A phenylalanine sits on one of the target's helices, offering a binder a broad aromatic ring to lean against. Around it lie an arginine, two acidic residues and a set of loops, one of which carries a tryptophan. The target is a phosphoesterase from Planctomycetota, possibly a single domain of it, and the binder is a helical minibinder of 81 residues.

Target sequence: MLAGIFSDTHDNLTQIARAIEVFRQRQVAVVLHAGDIVSPFAARAIAEIKVPLHIILGNNEGEMDGLRKVLPQLTHGPVEINLQKCLVAMAHDFPQIPQEWRERVDVLVAGHTHQAFVEVREGKLWVNPGETCGWVTGRSTVAVLDTETRTAEIIELPMSKGI

Starting binder: LSPRERRIRAEMAQKEANYIQNMDGGNRAYRIVRAQYLEARRAGDTALAEEKRALLAEMLASFANIEREYKERQAELRAML

In silico complex, binder last:
Amino acid sequence: MLAGIFSDTHDNLTQIARAIEVFRQRQVAVVLHAGDIVSPFAARAIAEIKVPLHIILGNNEGEMDGLRKVLPQLTHGPVEINLQKCLVAMAHDFPQIPQEWRERVDVLVAGHTHQAFVEVREGKLWVNPGETCGWVTGRSTVAVLDTETRTAEIIELPMSKGI
Amino acid sequence: LSPRERRIRAEMAQKEANYIQNMDGGNRAYRIVRAQYLEARRAGDTALAEEKRALLAEMLASFANIEREYKERQAELRAML
């Protein structure tokens, strides 16, 4: 299956909408969000996702009560997610994933650093989708994971002037 | 400074940096939605204009809540020094 992965969306409604459209076009079966939603209005945009959504807290949420009302599935990381026998560990930052989990899972997902990458380390796939907001690095990205091949692709999203 | 005081001041500085980034991002998002609202009004799309007006009101409420929580947290941390 294909999994859409994004993180560090903050309040960039334009880039959230672009990320969701890419996931729709790629026909992802599930979406993972590794944290840093700031405002309830941004959470409402993410709640428009029509496939299963796994979403965790980061370190930069602005209004917790409002976020939980819009996204009741929002939880603290780390989490372990089974995607048709592809086991994924997700946290906001990689050090938050326990060593025991890293040894048992197939894929590790985190955000926080805003630096997009896909790497294989000791037979495990490490994925940071980068920042969807694009405001820190100037580069807006998402990732798509193929759980059958155990590969991932970083997809850069266009950014308009003034976003 | 004691190790405890250093940790408190570091947390205050991190919270401030996050708040500044969040308000800058929120303001960017607000300007875009306001432009969408004005365009919907000019085009006579009253359903879209109402949708955007409601979103602008929600955004302003969120910004006020974020500011209040930020100021409350900073006051709590300062009192621990």

All the structures and changes in binding described here come from computation, and none has been measured.

The phenylalanine is the target's F41, and at the start E58, M59, S62 and F63 on the binder's second helix gather around it. E58 also forms a salt bridge with the target's R44. Further along that helix, N65 hydrogen-bonds to the target's E63, and I66 rests against the target's G62. The binder's first helix faces the loops: N18, Q21 and N22 meet the target's N60, and R28 lies against its W135. Each variant is built on the best design so far, the incumbent, and compared with it.

According to the prediction, M59K makes the binder far worse at holding the target. The lysine still reaches the target's F41, as the methionine did, and adds a salt bridge to the target's D11. But the binder's E58 and S62 come off the ring, and its N22 loses the hydrogen bond to the target's N60. A charge at this spot probably disturbs the close fit around F41 by more than the salt bridge can repay.

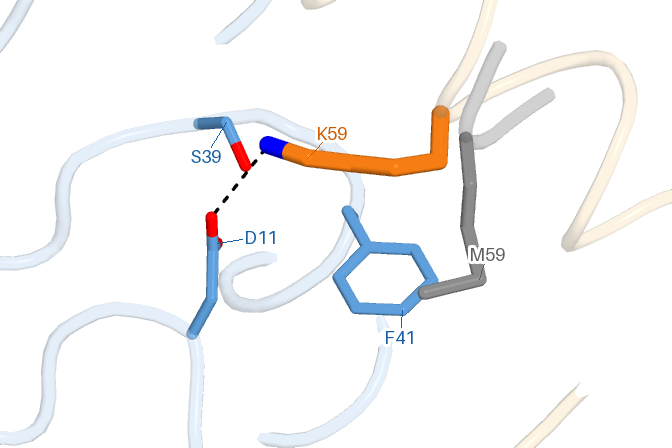
M59K beside the target's D11, S39 and F41, with the old side chain in gray, the new one in orange and target residues in blue. Throughout, dashed lines are the polar contacts of just the one model drawn; the discussion ignores those that don't recur across predictions.

The variant carrying N22I and I32S is expected to associate with the target much less readily than the incumbent. On the first helix, N22 touched the target's V38 and hydrogen-bonded to its N60, while I32 only grazed its T14 and I163. Neither replacement keeps a lasting contact, and the binder settles into a different position. Isoleucine cannot make the asparagine's hydrogen bond, a plausible cause, though either substitution could contribute.

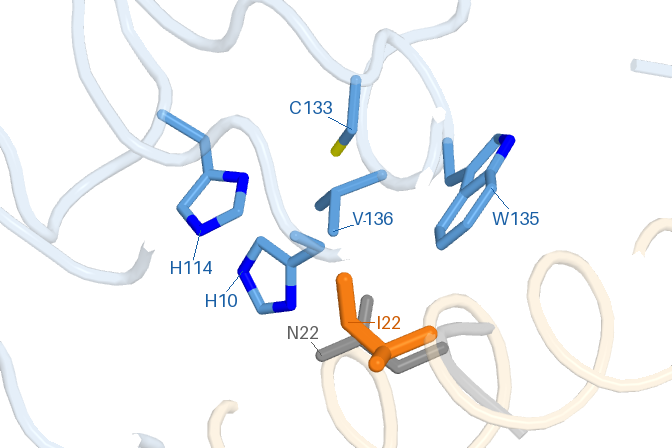
N22I, with the old binder laid onto the new pose, near the target's H10, H114, C133, W135 and V136.

R28H together with F63V amounts to a large predicted setback. The histidine keeps the arginine's contact with the target's W135 and also reaches its I163, and the binder's S62 gains a hydrogen bond to the target's S39. On the second helix, however, the small valine no longer reaches the target's F41. Losing that meeting of two aromatic rings looks the likelier cause, but the substitutions are not tested apart.

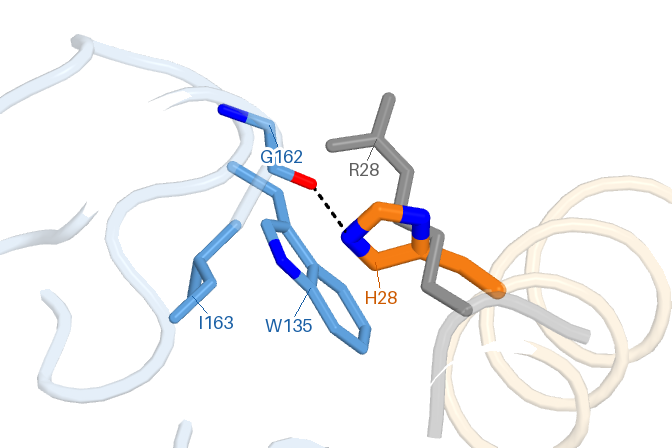
R28H with the target's W135, G162 and I163.

Within the binder, the N22F change sharply decreases the computed affinity for the target. The variant has no dependable bound arrangement, so its contacts cannot be read. Asparagine fitted against the target's V38 while hydrogen-bonding to its N60, whereas phenylalanine is bulkier and has no polar group. As with isoleucine, the inference is that a nonpolar side chain suits this loop poorly.

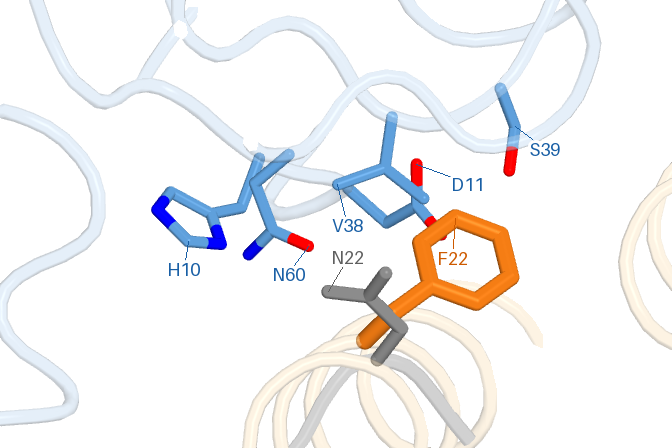
N22F, laid onto the earlier design's pose, among the target's H10, D11, V38, S39 and N60.

As a result of V33G, much of the predicted affinity is lost. The valine only brushed the target's L13, yet without it the binder shifts and its N22 loses the hydrogen bond to the target's N60. So faint a contact hardly explains the outcome. Glycine tends to destabilize helices, and it may loosen the first helix or its fit against the second.

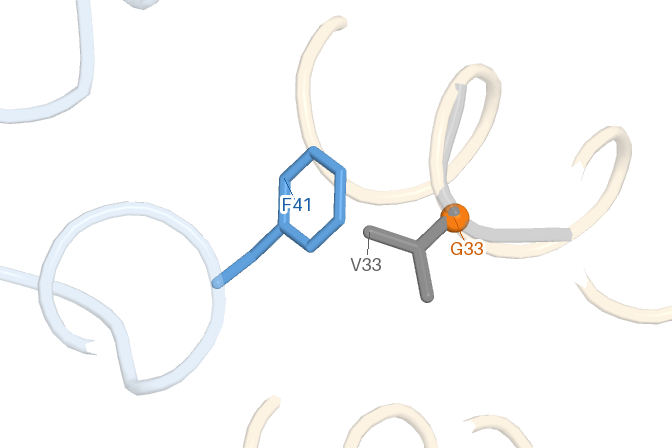
V33G, with the old binder laid onto the new pose, and the target's F41.

In the model, E58L leaves the binder far less able to hold the target, and no reliable placement emerges. The glutamate both lay against the target's F41 and paired with its R44. Leucine could in principle cover the ring, but it offers the arginine no opposite charge, which suggests that the salt bridge matters.

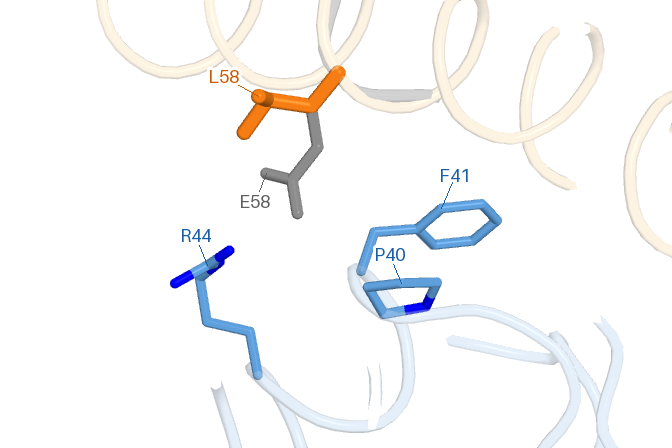
E58L, laid onto the earlier design's pose, next to the target's P40, F41 and R44.

With L55F and F63W, the binder is predicted to engage the target much less readily. On the second helix, the new F55 sits against the target's L13 and F41, which the leucine only skimmed. The tryptophan keeps the contact with F41 and hydrogen-bonds to the target's D11. Meanwhile the binder's E58 leaves the ring, and the hydrogen bond to the target's N60 passes from N22 to N18. Two enlarged side chains may simply crowd this patch.

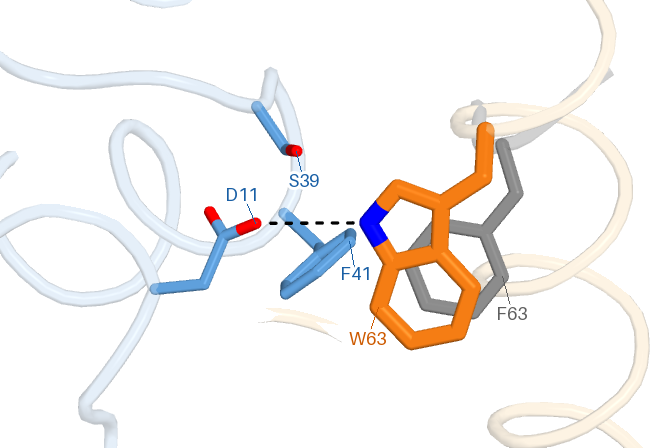
F63W with the target's D11, S39 and F41.

G25Y comes out as a roughly neutral change in predicted binding. The glycine, on the first helix, made only glancing contact with the target's D11 and W135, and the tyrosine now lies against its H10 and W135. The binder's N18 also bonds to the backbone of the target's N59, and I32 meets the target's I163. There seems to be room for a ring here, but the contacts do not explain why it brings no gain. The incumbent stays.

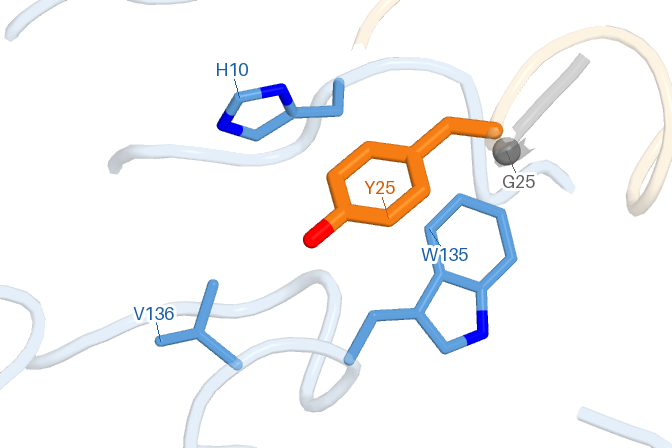
G25Y with the target's H10, W135 and V136.

The N18D change does little to alter the binder's modelled affinity. Aspartate is nearly the same shape as asparagine and rests against the target's N60 just as before. This contact appears to tolerate a negative charge without profiting from it, and the substitution is not kept.

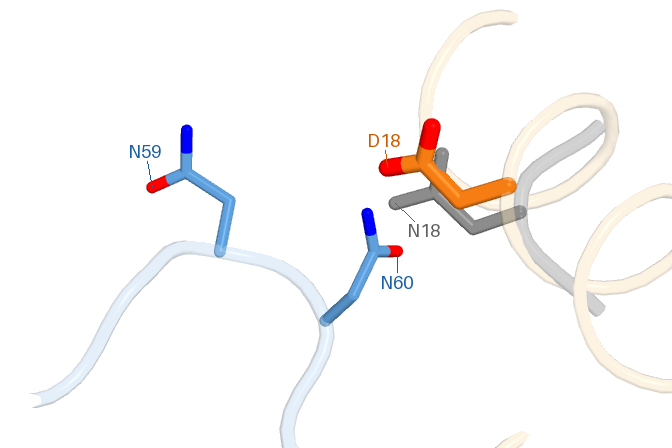
N18D beside the target's N59 and N60.

As a result of E16R and A61V, predicted affinity is gained. Neither position, one on each helix, is in consistent contact with the target before or after, although the binder's E69 now meets the target's E63. The effect may be indirect, through overall charge or the way the helices sit, and neither substitution can take the credit alone. Both are carried forward in the new incumbent.

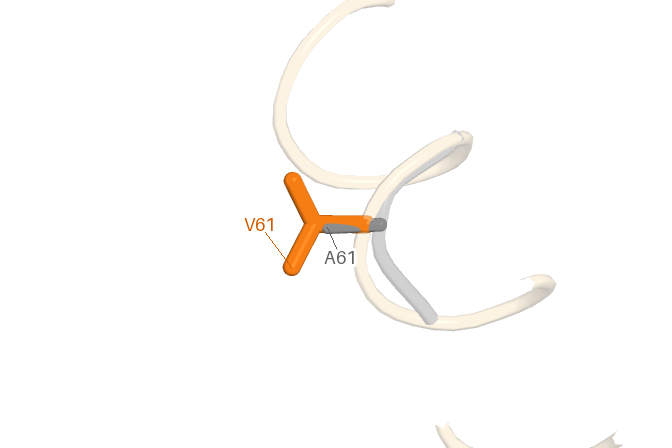
A61V, with no target residue close enough to be drawn.

The prediction is that M59R with I66L greatly weakens the binder's hold. Like the earlier lysine, the arginine stays against the target's F41 and forms a salt bridge with its D11, and again a neighbor comes off the ring, this time the binder's F63. The leucine keeps the isoleucine's contact with the target's G62 but drops the one with its E63. The leucine's share is unknown, but the result fits the idea that position 59 is a poor home for a positive charge.

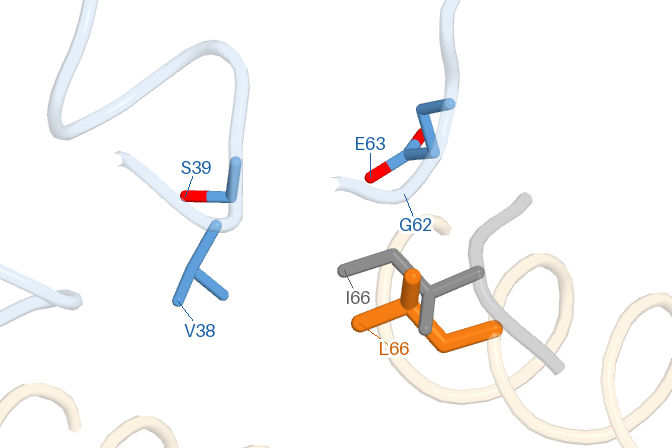
I66L with the target's V38, S39, G62 and E63.

The I66R variant is expected to associate more readily than the incumbent. The arginine gives up the isoleucine's contacts with the target's G62 and E63 and forms a salt bridge with its D11. The binder's S62 gains a hydrogen bond to the target's E63, while N22 loses one to the backbone of the target's N60. D11 is the same aspartate that lysine and arginine reached from position 59, but this time the side chains around F41 stay in place, which probably lets the salt bridge pay off. I66R joins the incumbent.

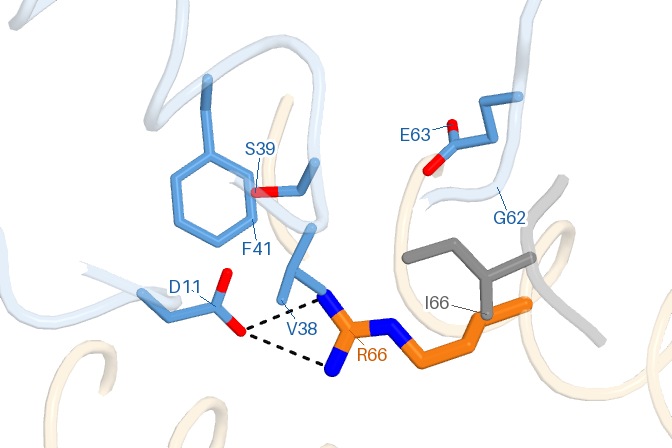
I66R among the target's D11, V38, S39, F41, G62 and E63.

For L55A with S62Y, the computed verdict is a major setback. The alanine retains only a faint touch on the target's F41. The tyrosine spreads across the target's S39, P40, F41 and E63, but the serine's hydrogen bond to E63 is gone. The binder's F63 leaves F41, and its E69 ends up near the like charge of the target's E63. The tyrosine may be displacing its neighbors, though the shortened side chain at 55 could also be responsible.

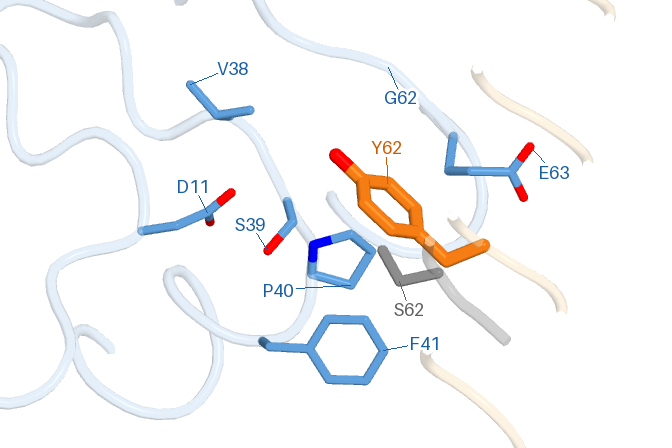
S62Y with the target's S39, P40, F41, E63 and nearby residues.

The R66Y change decreases the binder's predicted affinity. Tyrosine lies against the target's G62 and E63, much as isoleucine once did, and the salt bridge to its D11 disappears. The binder's E69 also trades a hydrogen bond to the backbone of the target's E63 for one to that of M64, and sits close to E63's negative charge. This supports the inference that arginine helps through its charge rather than its size, and R66 stays.

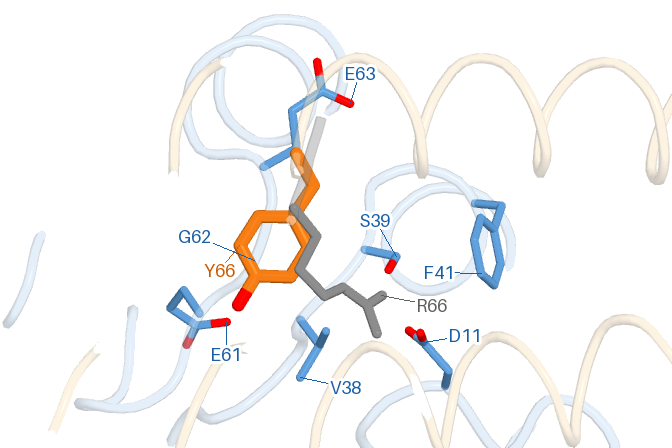
R66Y with the target's D11, G62, E63 and nearby residues.

As a result of E58D, predicted affinity is neither clearly gained nor lost. The shorter aspartate no longer touches the target's F41 but keeps the salt bridge to its R44. Set beside the leucine variant, this suggests that the negative charge is what counts at position 58. The incumbent keeps its glutamate.

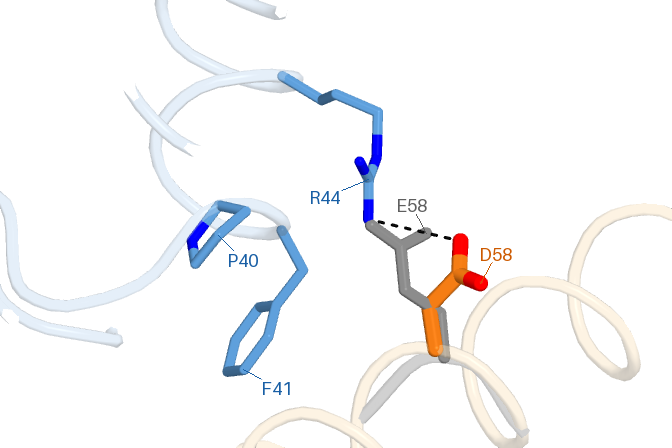
E58D with the target's P40, F41 and R44.

According to the prediction, E69R makes the binder worse at holding the target. The glutamate lay against the target's E63 and hydrogen-bonded to its backbone, and the arginine makes the equivalent contacts with its G62 instead. The binder's R66 gains a hydrogen bond to the target's S39, while N18 loses touch with the target's N60. A positive charge near the acidic E63 might seem attractive, but no salt bridge forms, and the contacts only partly explain the loss. E69 stays.

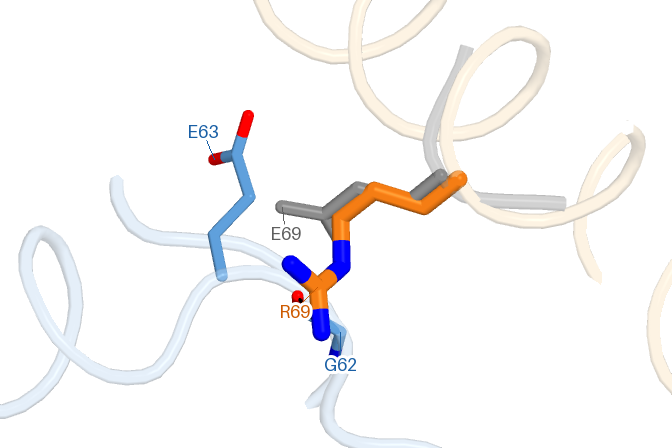
E69R next to the target's G62 and E63.

The best design overall carries E16R, A61V and I66R. It is predicted to bind far better than the starting binder, and its interface is modelled with confidence.

Final binder: LSPRERRIRAEMAQKRANYIQNMDGGNRAYRIVRAQYLEARRAGDTALAEEKRALLAEMLVSFANREREYKERQAELRAML

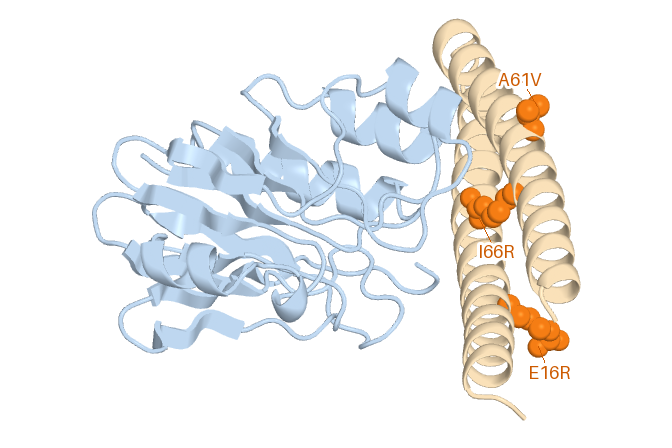
The final complex, with the target in pale blue, the binder in pale orange and the side chains that differ from the start as orange spheres.

The predictions favor a binder that surrounds the target's F41 snugly, with an uncharged methionine at 59, a phenylalanine at 63 and a small serine at 62, although the last two are only ever changed alongside other positions. Around that patch they favor specific polar partners: an acid of either length at 58 for the target's R44, an arginine at 66 for its D11, an asparagine at 22 for its N60, and glutamate rather than arginine at 69, by the backbone of its E63. Positions 18 and 25 appear more forgiving, and R16 with V61 helps as a pair from outside the interface.

The predictions count against a positive charge at 59, nonpolar replacements at 22 or 58, glycine at 33 and, more tentatively, extra bulk around the target's F41. On this target, a new contact seems most likely to help when it leaves the fit around that ring undisturbed.